# Mutating a nanobody against a DUF559 domain-containing protein

Our target was a DUF559 domain-containing protein from Rothia.

Target sequence: MADLVNPLSESAGESLVVYFLDEFGFPPCQQQVWVEGGGRRYRPDFMWPECMIILEFDGNIKYAGSNREQVFGQQNEREAWLRGRGYNVVRTNWHEVIYRPQLLAEKLKRAFASAGVYL

Starting nanobody, numbered sequentially like the target: QVQLVESGGGLVQAGGSLRLSCAASGRTFRIIGMGWFRQAPGKERDIVAAIDLPNDNLYYADSVKGRFTISRDNAKNTVYLQMNSLKPEDTAVYYCNAFVLDLVTGKFKHSWGQGTQVTVSS

Folding the sequences together gives this model.
């Protein structure tokens, strides 16, 4: 049983994203899937591998504290690597999922449309 | 069910300050975020500021950055909106919002307060 008092960490953010995907009628995604190549590997937060779509949730806990710029640069490098592998990478965060879900839905629909899937 | 009790609204001259508070109470829920929305006459309700309670991450609308500060009291499930340098265009009904996980149903939902009027005169 997960502790519900504090750090609503990546698992709570994952629950928010799964809730959003279901409420807006997106296809089921996969989690815990590794992307490998060039001697590197990375596990995205959410994937539709057959569409080459990745959804990354910025949980903001990774940005808390003094090292925000360095962490942001590492995310940009990772995203560029994934895009070099042919993935369309969509990013979101806690306040977009909660307060602006229509904007996220539009971004994700555009990613599916680029893969020839019209939702 | 979550209950939200707002206070602190009123009439103030331009350049003045007000502090809004919103206390959340109830059982069988977990609060994920709390925040403030406002609705001016003839406009849609729009987000002003919010806080991710587990992580204390903050959000501010561009129109209020530098003037408004959201904060929380960890012991009381209470959030505050300190509003400084108020302008006539800040005149609106301000609503507290809590985004909660209902522990009985497992569903997320928004809960709203009754709203409090803020009027900023020239």
């Amino acid at each position: 049983m997960a502790d519900l008092v504090n750090p609503l960490s990546e698992s709570a953010g994952e629950s928010l994203v799964v809730y959003f995907l279901d409420e807006f009628g997106f296809p089921p995604c996969q989690q815990q899937v590794w992307v490998e190549g060039g001697g590197r590997r990375y596990r995205p937060d959410f994937m539709w591998p057959e569409c080459m779509i990745i959804l990354e949730f910025d949980g903001n806990i990774k940005y808390a504290g003094s090292n925000r710029e360095q962490v942001f640069g590492q995310q940009n490098e990772r995203e560029a690597w994934l895009r070099g592998r042919g993935y369309n990478v969509v990013r979101t965060n806690w306040h977009e999922v909660i307060y602006r879900p229509q904007l996220l839905a539009e971004k994700l629909k555009r990613a599916f449309a680029s893969a020839g899937v019209y939702l | 069910q979550v209950q939200l009790v707002e206070s602190g609204g009123g009439l103030v001259q331009a350049g003045g300050s007000l502090r809004l508070s919103c206390a959340a109470s109830g059982r069988t829920f977990r609060i994920i975020g709390m925040g403030w929305f406002r609705q001016a006459p003839g406009k849609e309700r729009d987000i002003v500021a919010a806080i991710d309670l587990p992580n204390d991450n903050l959000y501010y609308a561009d129109s209020v950055k530098g003037r408004f500060t959201i904060s929380r009291d960890n012991a009381k499930n209470t959030v505050y909106l300190q509003m400084n340098s108020l302008k006539p265009e800040d005149t609106a009904v301000y609503y507290c919002n809590a985004f909660v996980l209902d522990l009985v149903t497992g569903k997320f939902k928004h809960s709203w307060g009754q709203g409090t009027q803020v009027t900023v005169s020239s």

Everything said here about structure and binding came from computed predictions, not measurements.

## L53I, L58K, Y59M and L103F

We began with L53I, L58K, Y59M and L103F. The nanobody's Y59, in CDR2, lay against the target's W94 and H95. Its neighbor L58 grazed target W94, while L53 and the CDR3 residue L103 had no lasting contact.

The mutant was predicted to weaken binding, so the start remained our working design. The complex could not be modelled reliably. Losing the tyrosine ring may have mattered, but we could not separate that from the other mutations.

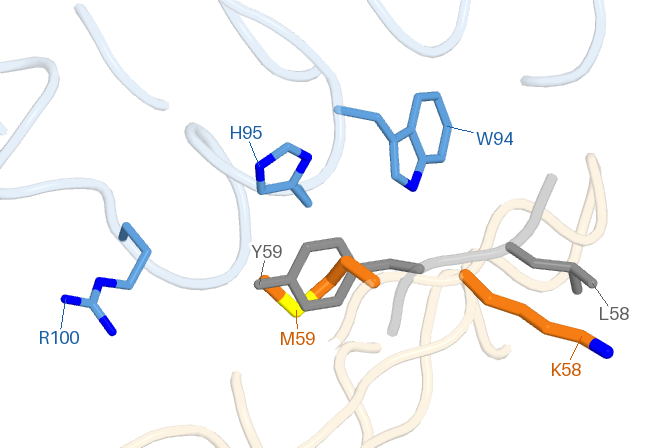
Y59M and L58K near target W94, H95 and R100, with old side chains gray, new ones orange and target residues blue. Only one of the repeated predictions is pictured each time, with dashes for its possible hydrogen bonds; the text counts only contacts that most of the models share.

## Y59D

Now consider Y59D alone, which put a short acid in place of that ring beside the target's W94 and H95.

This was a predicted gain, and it became the working design. D59 hydrogen-bonded to target H95 and formed a salt bridge with target R100, so a well-placed negative charge probably helped. The nanobody also shifted: its I32 reached target L8 and I98, and its I51 backbone bonded to target Y99, while its F37 left that tyrosine.

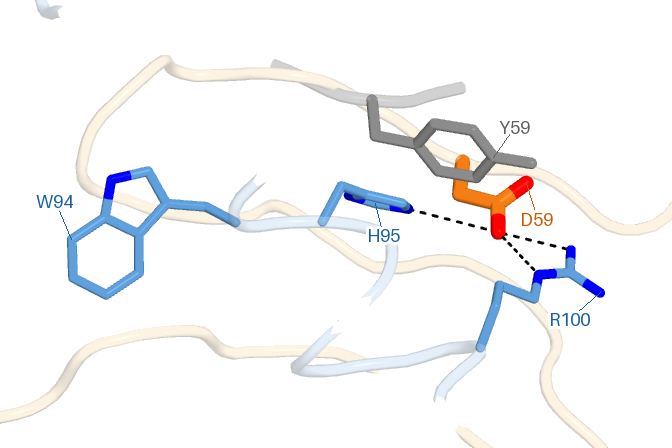
Y59D with target W94, H95 and R100.

## G26D, G33L, P54I and L58P

Next came G26D and G33L in CDR1, with P54I and L58P in CDR2. P54 rested on the target's W94. The others made only glancing contacts: G26 with target M1 and A2, G33 with target Y99, and L58 with target H95.

Binding was predicted to weaken, and we kept the working design. L33 touched target W94, H95, I98 and Y99, and I54 added target I61. But the nanobody moved, parting its R30 from target L8 and its I32 from target I98. The added bulk may have displaced contacts as it made new ones.

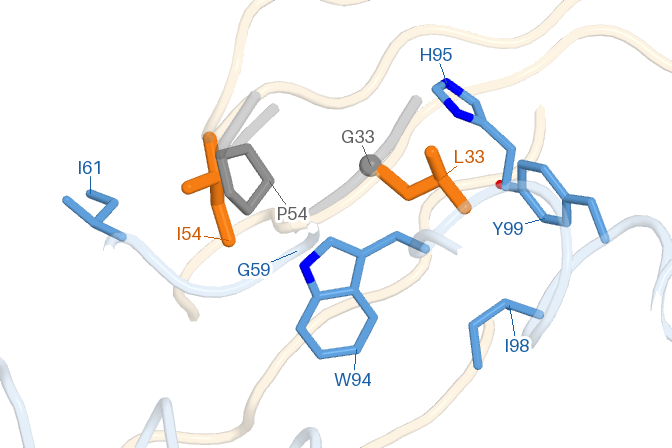
P54I and G33L with target G59, I61, W94, H95, I98 and Y99, the old binder laid onto the new pose.

## F108Y

In CDR3, F108 lay along the target's S15, L16 and Y19, with a backbone hydrogen bond to that tyrosine. F108Y added a hydroxyl to its ring.

Predicted binding was essentially unchanged, and the working design stood. Y108 lost target S15 but kept the other contacts, which suggested that either ring suited this helix.

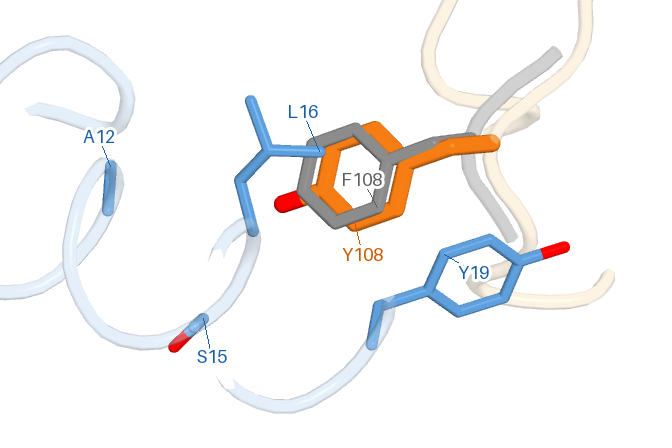
F108Y with target A12, S15, L16 and Y19.

## D52E

D52E lengthened a CDR2 acid that sat against the target's W94 and H95 and hydrogen-bonded to the histidine.

The result was a predicted loss, and we set it aside. E52 still touched target W94 and bonded to the backbone of target H95. However, the nanobody shifted, and its R30, I32 and I51 lost their holds on target L8, I98 and Y99, respectively. The longer side chain may have fitted this particular pose poorly.

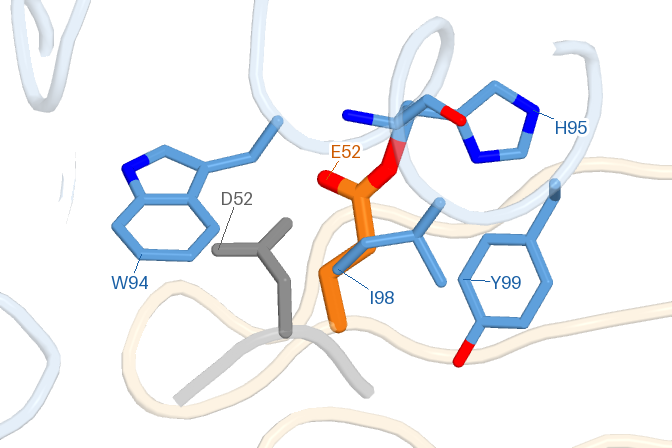
D52E with target W94, H95, I98 and Y99.

## R30K, G33A, A50G and D52P

This mutant combined R30K, G33A, A50G and D52P. R30 had touched the target's L8, G33 had brushed target Y99, and A50 had rested against it. D52 had its contacts with target W94 and H95.

The combination was predicted to weaken binding and was dropped. K30 found no steady partner, G50 only skimmed target Y99, and P52 kept target W94 without the hydrogen bond. Those losses plausibly outweighed the framework contacts gained as the nanobody moved.

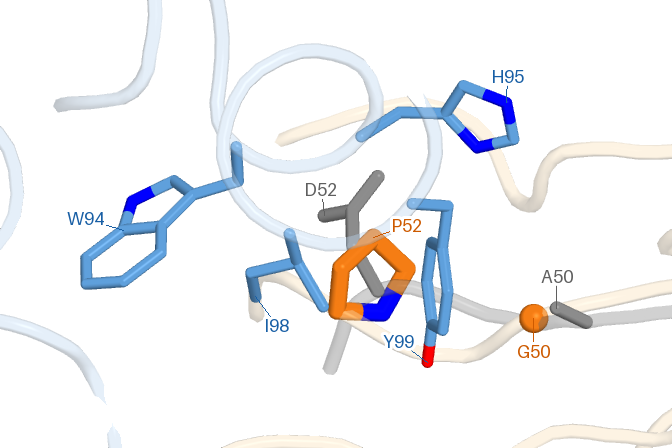
D52P and A50G with target W94, H95, I98 and Y99.

## G26L, R27I, F29W and L53F

With G26L, R27I, F29W and L53F, we came to the target's N-terminus. The nanobody's F29 lay against target A2, G26 and R27 grazed the chain's tip, and L53 had no steady partner.

We saw a predicted loss, leaving the working design in place. None of the new side chains held the target, and the nanobody's R30 and I32 slid off target L8. Added hydrophobic bulk apparently found nothing to settle against.

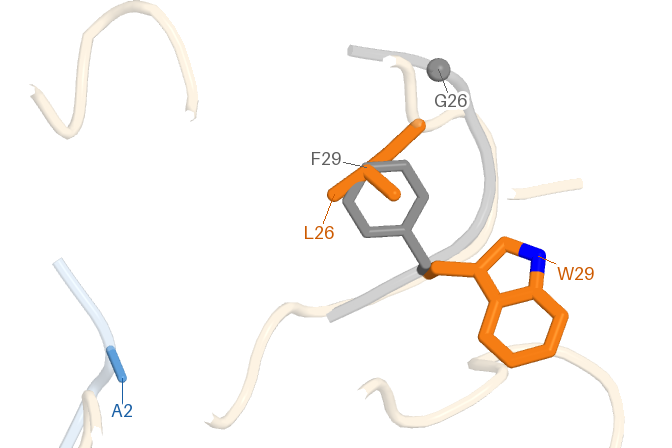
F29W and G26L near target A2.

## G26K, F29M, G35L and F99N

Here G26K, F29M and G35L in CDR1 accompanied F99N in CDR3. G26 and F29 were at the target's N-terminus, G35 brushed target Y99, and F99 sat against target L16 and I98.

This mutant was predicted to weaken binding sharply, and we discarded it. No dependable binding arrangement emerged. A polar asparagine would be a poor partner for leucine and isoleucine, though the other mutations could also have contributed.

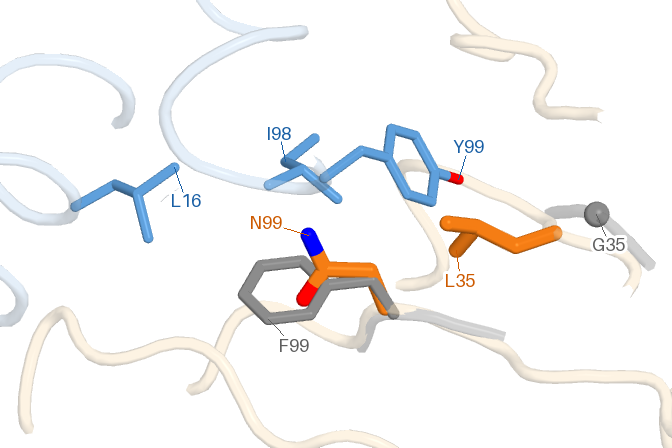
F99N and G35L with target L16, I98 and Y99, the mutant laid onto the earlier design's pose.

## G33A, N57Q, D59Y and F108Y

We then tried G33A, N57Q, D59Y and F108Y. G33 grazed the target's Y99, and N57 grazed target H95. D59 bonded to target H95 and R100, and F108 lay along target S15, L16 and Y19.

Together they were predicted to strengthen binding, giving a new working design. Q57 reached target N60 and W94, hydrogen-bonding to that tryptophan and to the backbone of target G59. The restored Y59 covered target W94 and H95, while Y108 kept target L16 and Y19.

The nanobody shifted away from target L8. Its F37 regained target Y99, and its D46 paired with target R100, perhaps making the acid at 59 dispensable. Glutamine's longer reach may have helped too, but no mutation could be credited individually.

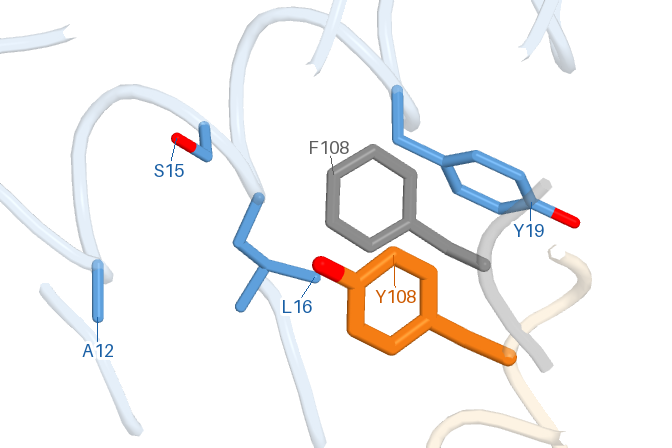
F108Y with target A12, S15, L16 and Y19.

## L58I, N97T, Y108F and H110T

From there came L58I, N97T, Y108F and H110T. L58 skimmed the target's W94, N97 skimmed target Y99, and Y108 lay on target L16 and Y19. H110, in CDR3, touched target I98 and Y99 and hydrogen-bonded to the isoleucine's backbone.

The predicted loss was large, so nothing carried forward. The model could not place the nanobody with confidence. Since phenylalanine had served earlier at 108, H110T was a likelier suspect, though it was never tested alone.

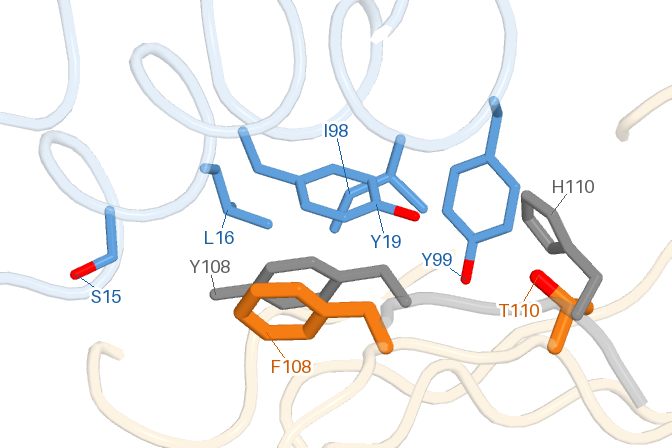
Y108F and H110T with target S15, L16, Y19, I98 and Y99.

## M34E, L58I, F99P and Y108F

Another mutant carried M34E, L58I, F99P and Y108F. M34 and L58 lightly touched the target's Y99 and W94, respectively. F99 met target L16 and I98, and Y108 met target L16 and Y19.

Binding was predicted to weaken greatly, and the working design stayed. The docking was too uncertain to read contacts. Proline removed a ring and may have distorted CDR3, while E34 may have disturbed the nanobody's core.

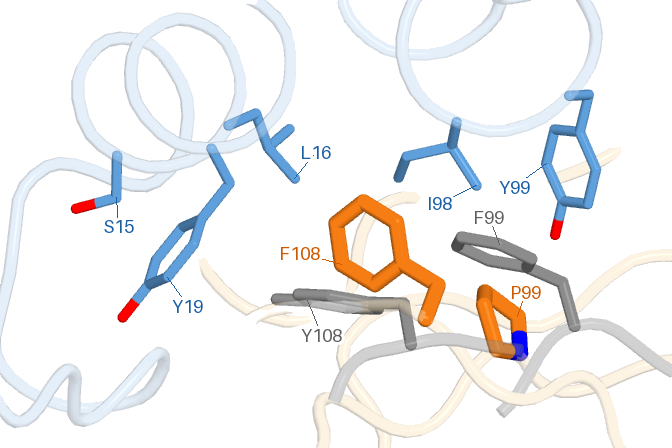
Y108F and F99P with target S15, L16, Y19, I98 and Y99.

## F99D

F99D changed only the nanobody's ring against the target's L16 and I98.

It brought a large predicted loss and was not kept. No trustworthy complex was obtained, and this time a single mutation was responsible. A small, charged side chain presumably could not replace the ring on that hydrophobic surface.

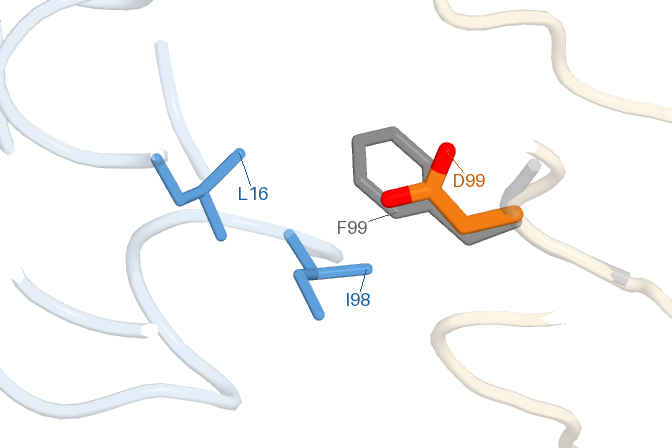
F99D with target L16 and I98, the mutant laid onto the earlier design's pose.

## F99R and Y108V

F99R and Y108V replaced both CDR3 rings that met the target's L16. F99 also touched target I98, and Y108 touched target Y19.

The pair was predicted to weaken binding severely, and we moved on without it. The nanobody's placement was unresolved. Arginine probably suited the nonpolar patch poorly, and valine may have been too small, but their effects were entangled.

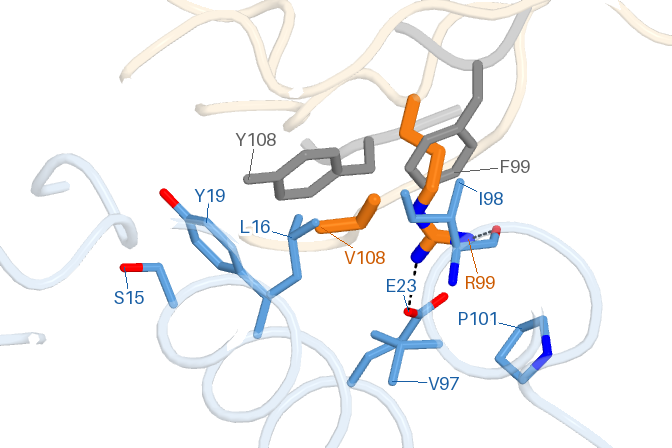
Y108V and F99R with target S15, L16, Y19, E23, V97, I98 and P101.

## R30S and D52E

R30S was then paired with D52E. In this working design, R30 had no lasting target contact, and D52 touched only the target's W94.

The mutant gave a predicted gain and became the working design. S30 remained unengaged and E52 stayed on target W94, so the contacts did not explain the improvement. D52E alone had been a predicted loss when the aspartate bonded to target H95. Either the changed setting or R30S could account for the difference.

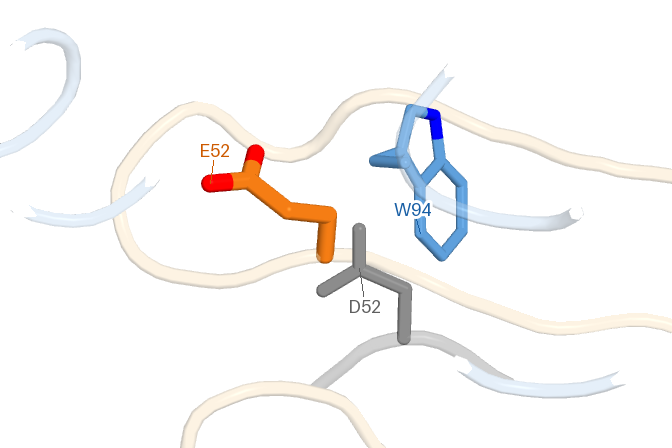
D52E with target W94.

## P54L, N55S, F99I and Y108F

We followed with P54L, N55S, F99I and Y108F. The CDR2 residues P54 and N55 had no steady partners. F99 still held the target's L16 and I98, and Y108 held target L16 and Y19.

A large predicted loss left the working design unchanged. The model settled on no reliable complex. Isoleucine is hydrophobic, so if position 99 was responsible, shape or size mattered too.

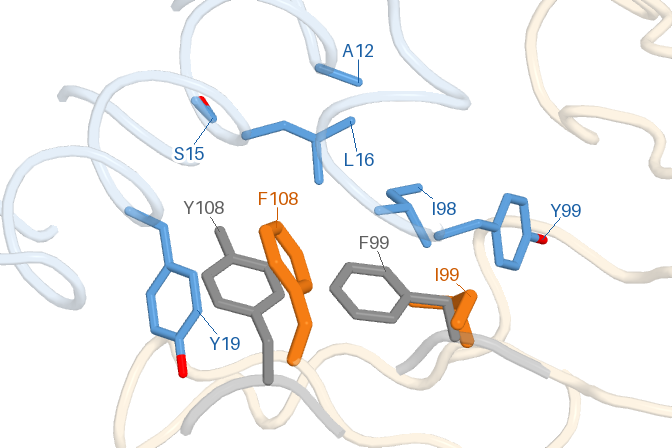
Y108F and F99I with target A12, S15, L16, Y19, I98 and Y99.

## I32L and F99L

I32L and F99L introduced leucines in CDR1 and CDR3. I32 had grazed the target's I98, and F99 had rested on target L16 and I98.

This was predicted to weaken binding substantially, and we did not adopt it. L32 lost steady contact, while L99 kept the same partners as the ring. Leucine may have covered them less fully, though I32L could have shared the blame.

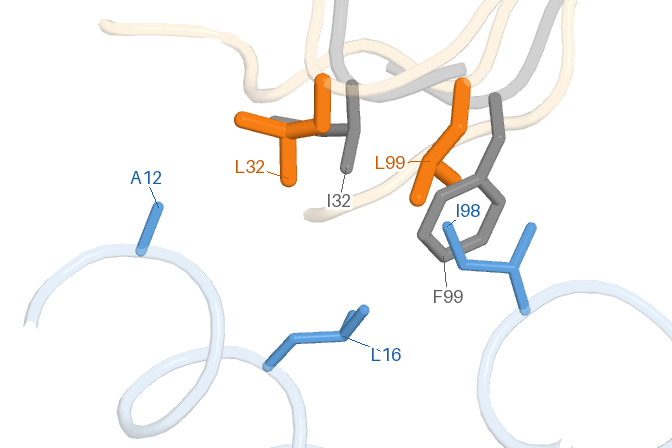
F99L and I32L with target A12, L16 and I98.

## Y108V

Y108V, on its own, shrank the CDR3 side chain lying against the target's L16 and Y19.

The outcome was a large predicted loss, and tyrosine stayed. V108 retained only target Y19. The nanobody shifted, bringing its P54 to target L8 and taking its F99 off target L16. The ring at 108 therefore seemed to support its neighbor's contact as well as its own.

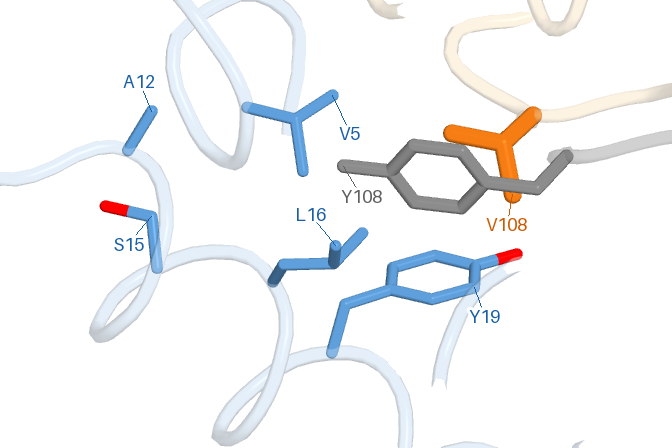
Y108V with target V5, A12, S15, L16 and Y19.

## N55F

N55F placed an aromatic ring in CDR2, where asparagine had made no steady target contact.

Binding was predicted to weaken, so we kept asparagine. F55 only brushed the target's N6 and L8, perhaps leaving a hydrophobic ring mostly exposed.

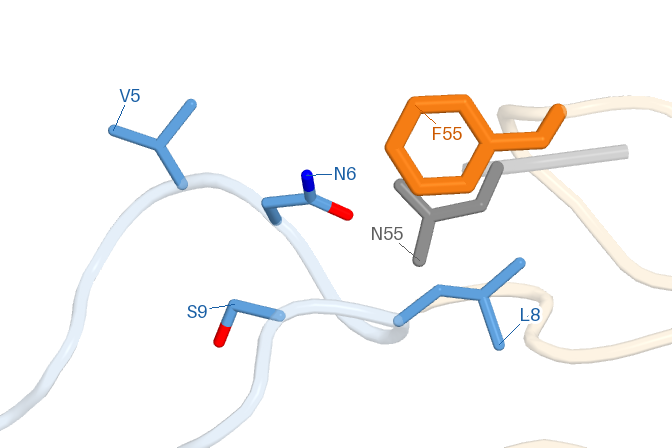
N55F with target V5, N6, L8 and S9.

## What the predictions favored

The best design carried R30S, G33A, D52E, N57Q and F108Y relative to the start. It was predicted to bind far more strongly, with moderate confidence in the modelled interface.

Final sequence: QVQLVESGGGLVQAGGSLRLSCAASGRTFSIIAMGWFRQAPGKERDIVAAIELPNDQLYYADSVKGRFTISRDNAKNTVYLQMNSLKPEDTAVYYCNAFVLDLVTGKYKHSWGQGTQVTVSS

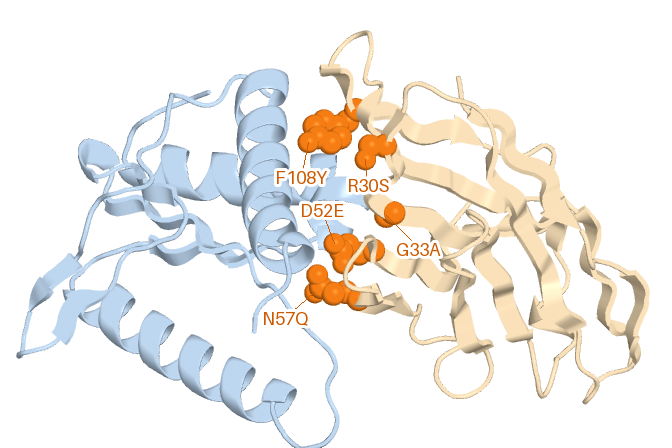
The final complex, with the target pale blue, the nanobody pale orange and side chains that differ from the start as orange spheres.

The predictions favored aromatic rings in CDR3 against the target's helical L16, Y19 and I98. At nanobody position 108, phenylalanine and tyrosine were comparable, while valine was a large predicted loss. Every mutant lacking F99 was also a large predicted loss, although only aspartate was tested alone.

Around the target's Y99, the model placed the nanobody's nonpolar F37, I47 and A50, along with H110, which bonded to the backbone of target I98. Target W94 was met by the nanobody's A50, E52, Q57 and Y59, with the long, polar Q57 also reaching target N60. Target R100 paired with an acid, nanobody D46 in the final design and D59 in an earlier one.

The predictions thus favored keeping both CDR3 rings, nonpolar contact around target Y99 and an acid near target R100. They argued against charge at nanobody position 99, a small side chain at 108, and added bulk toward the target's N-terminus. Preferences at nanobody positions 52 and 59 appeared to depend on the other mutations present.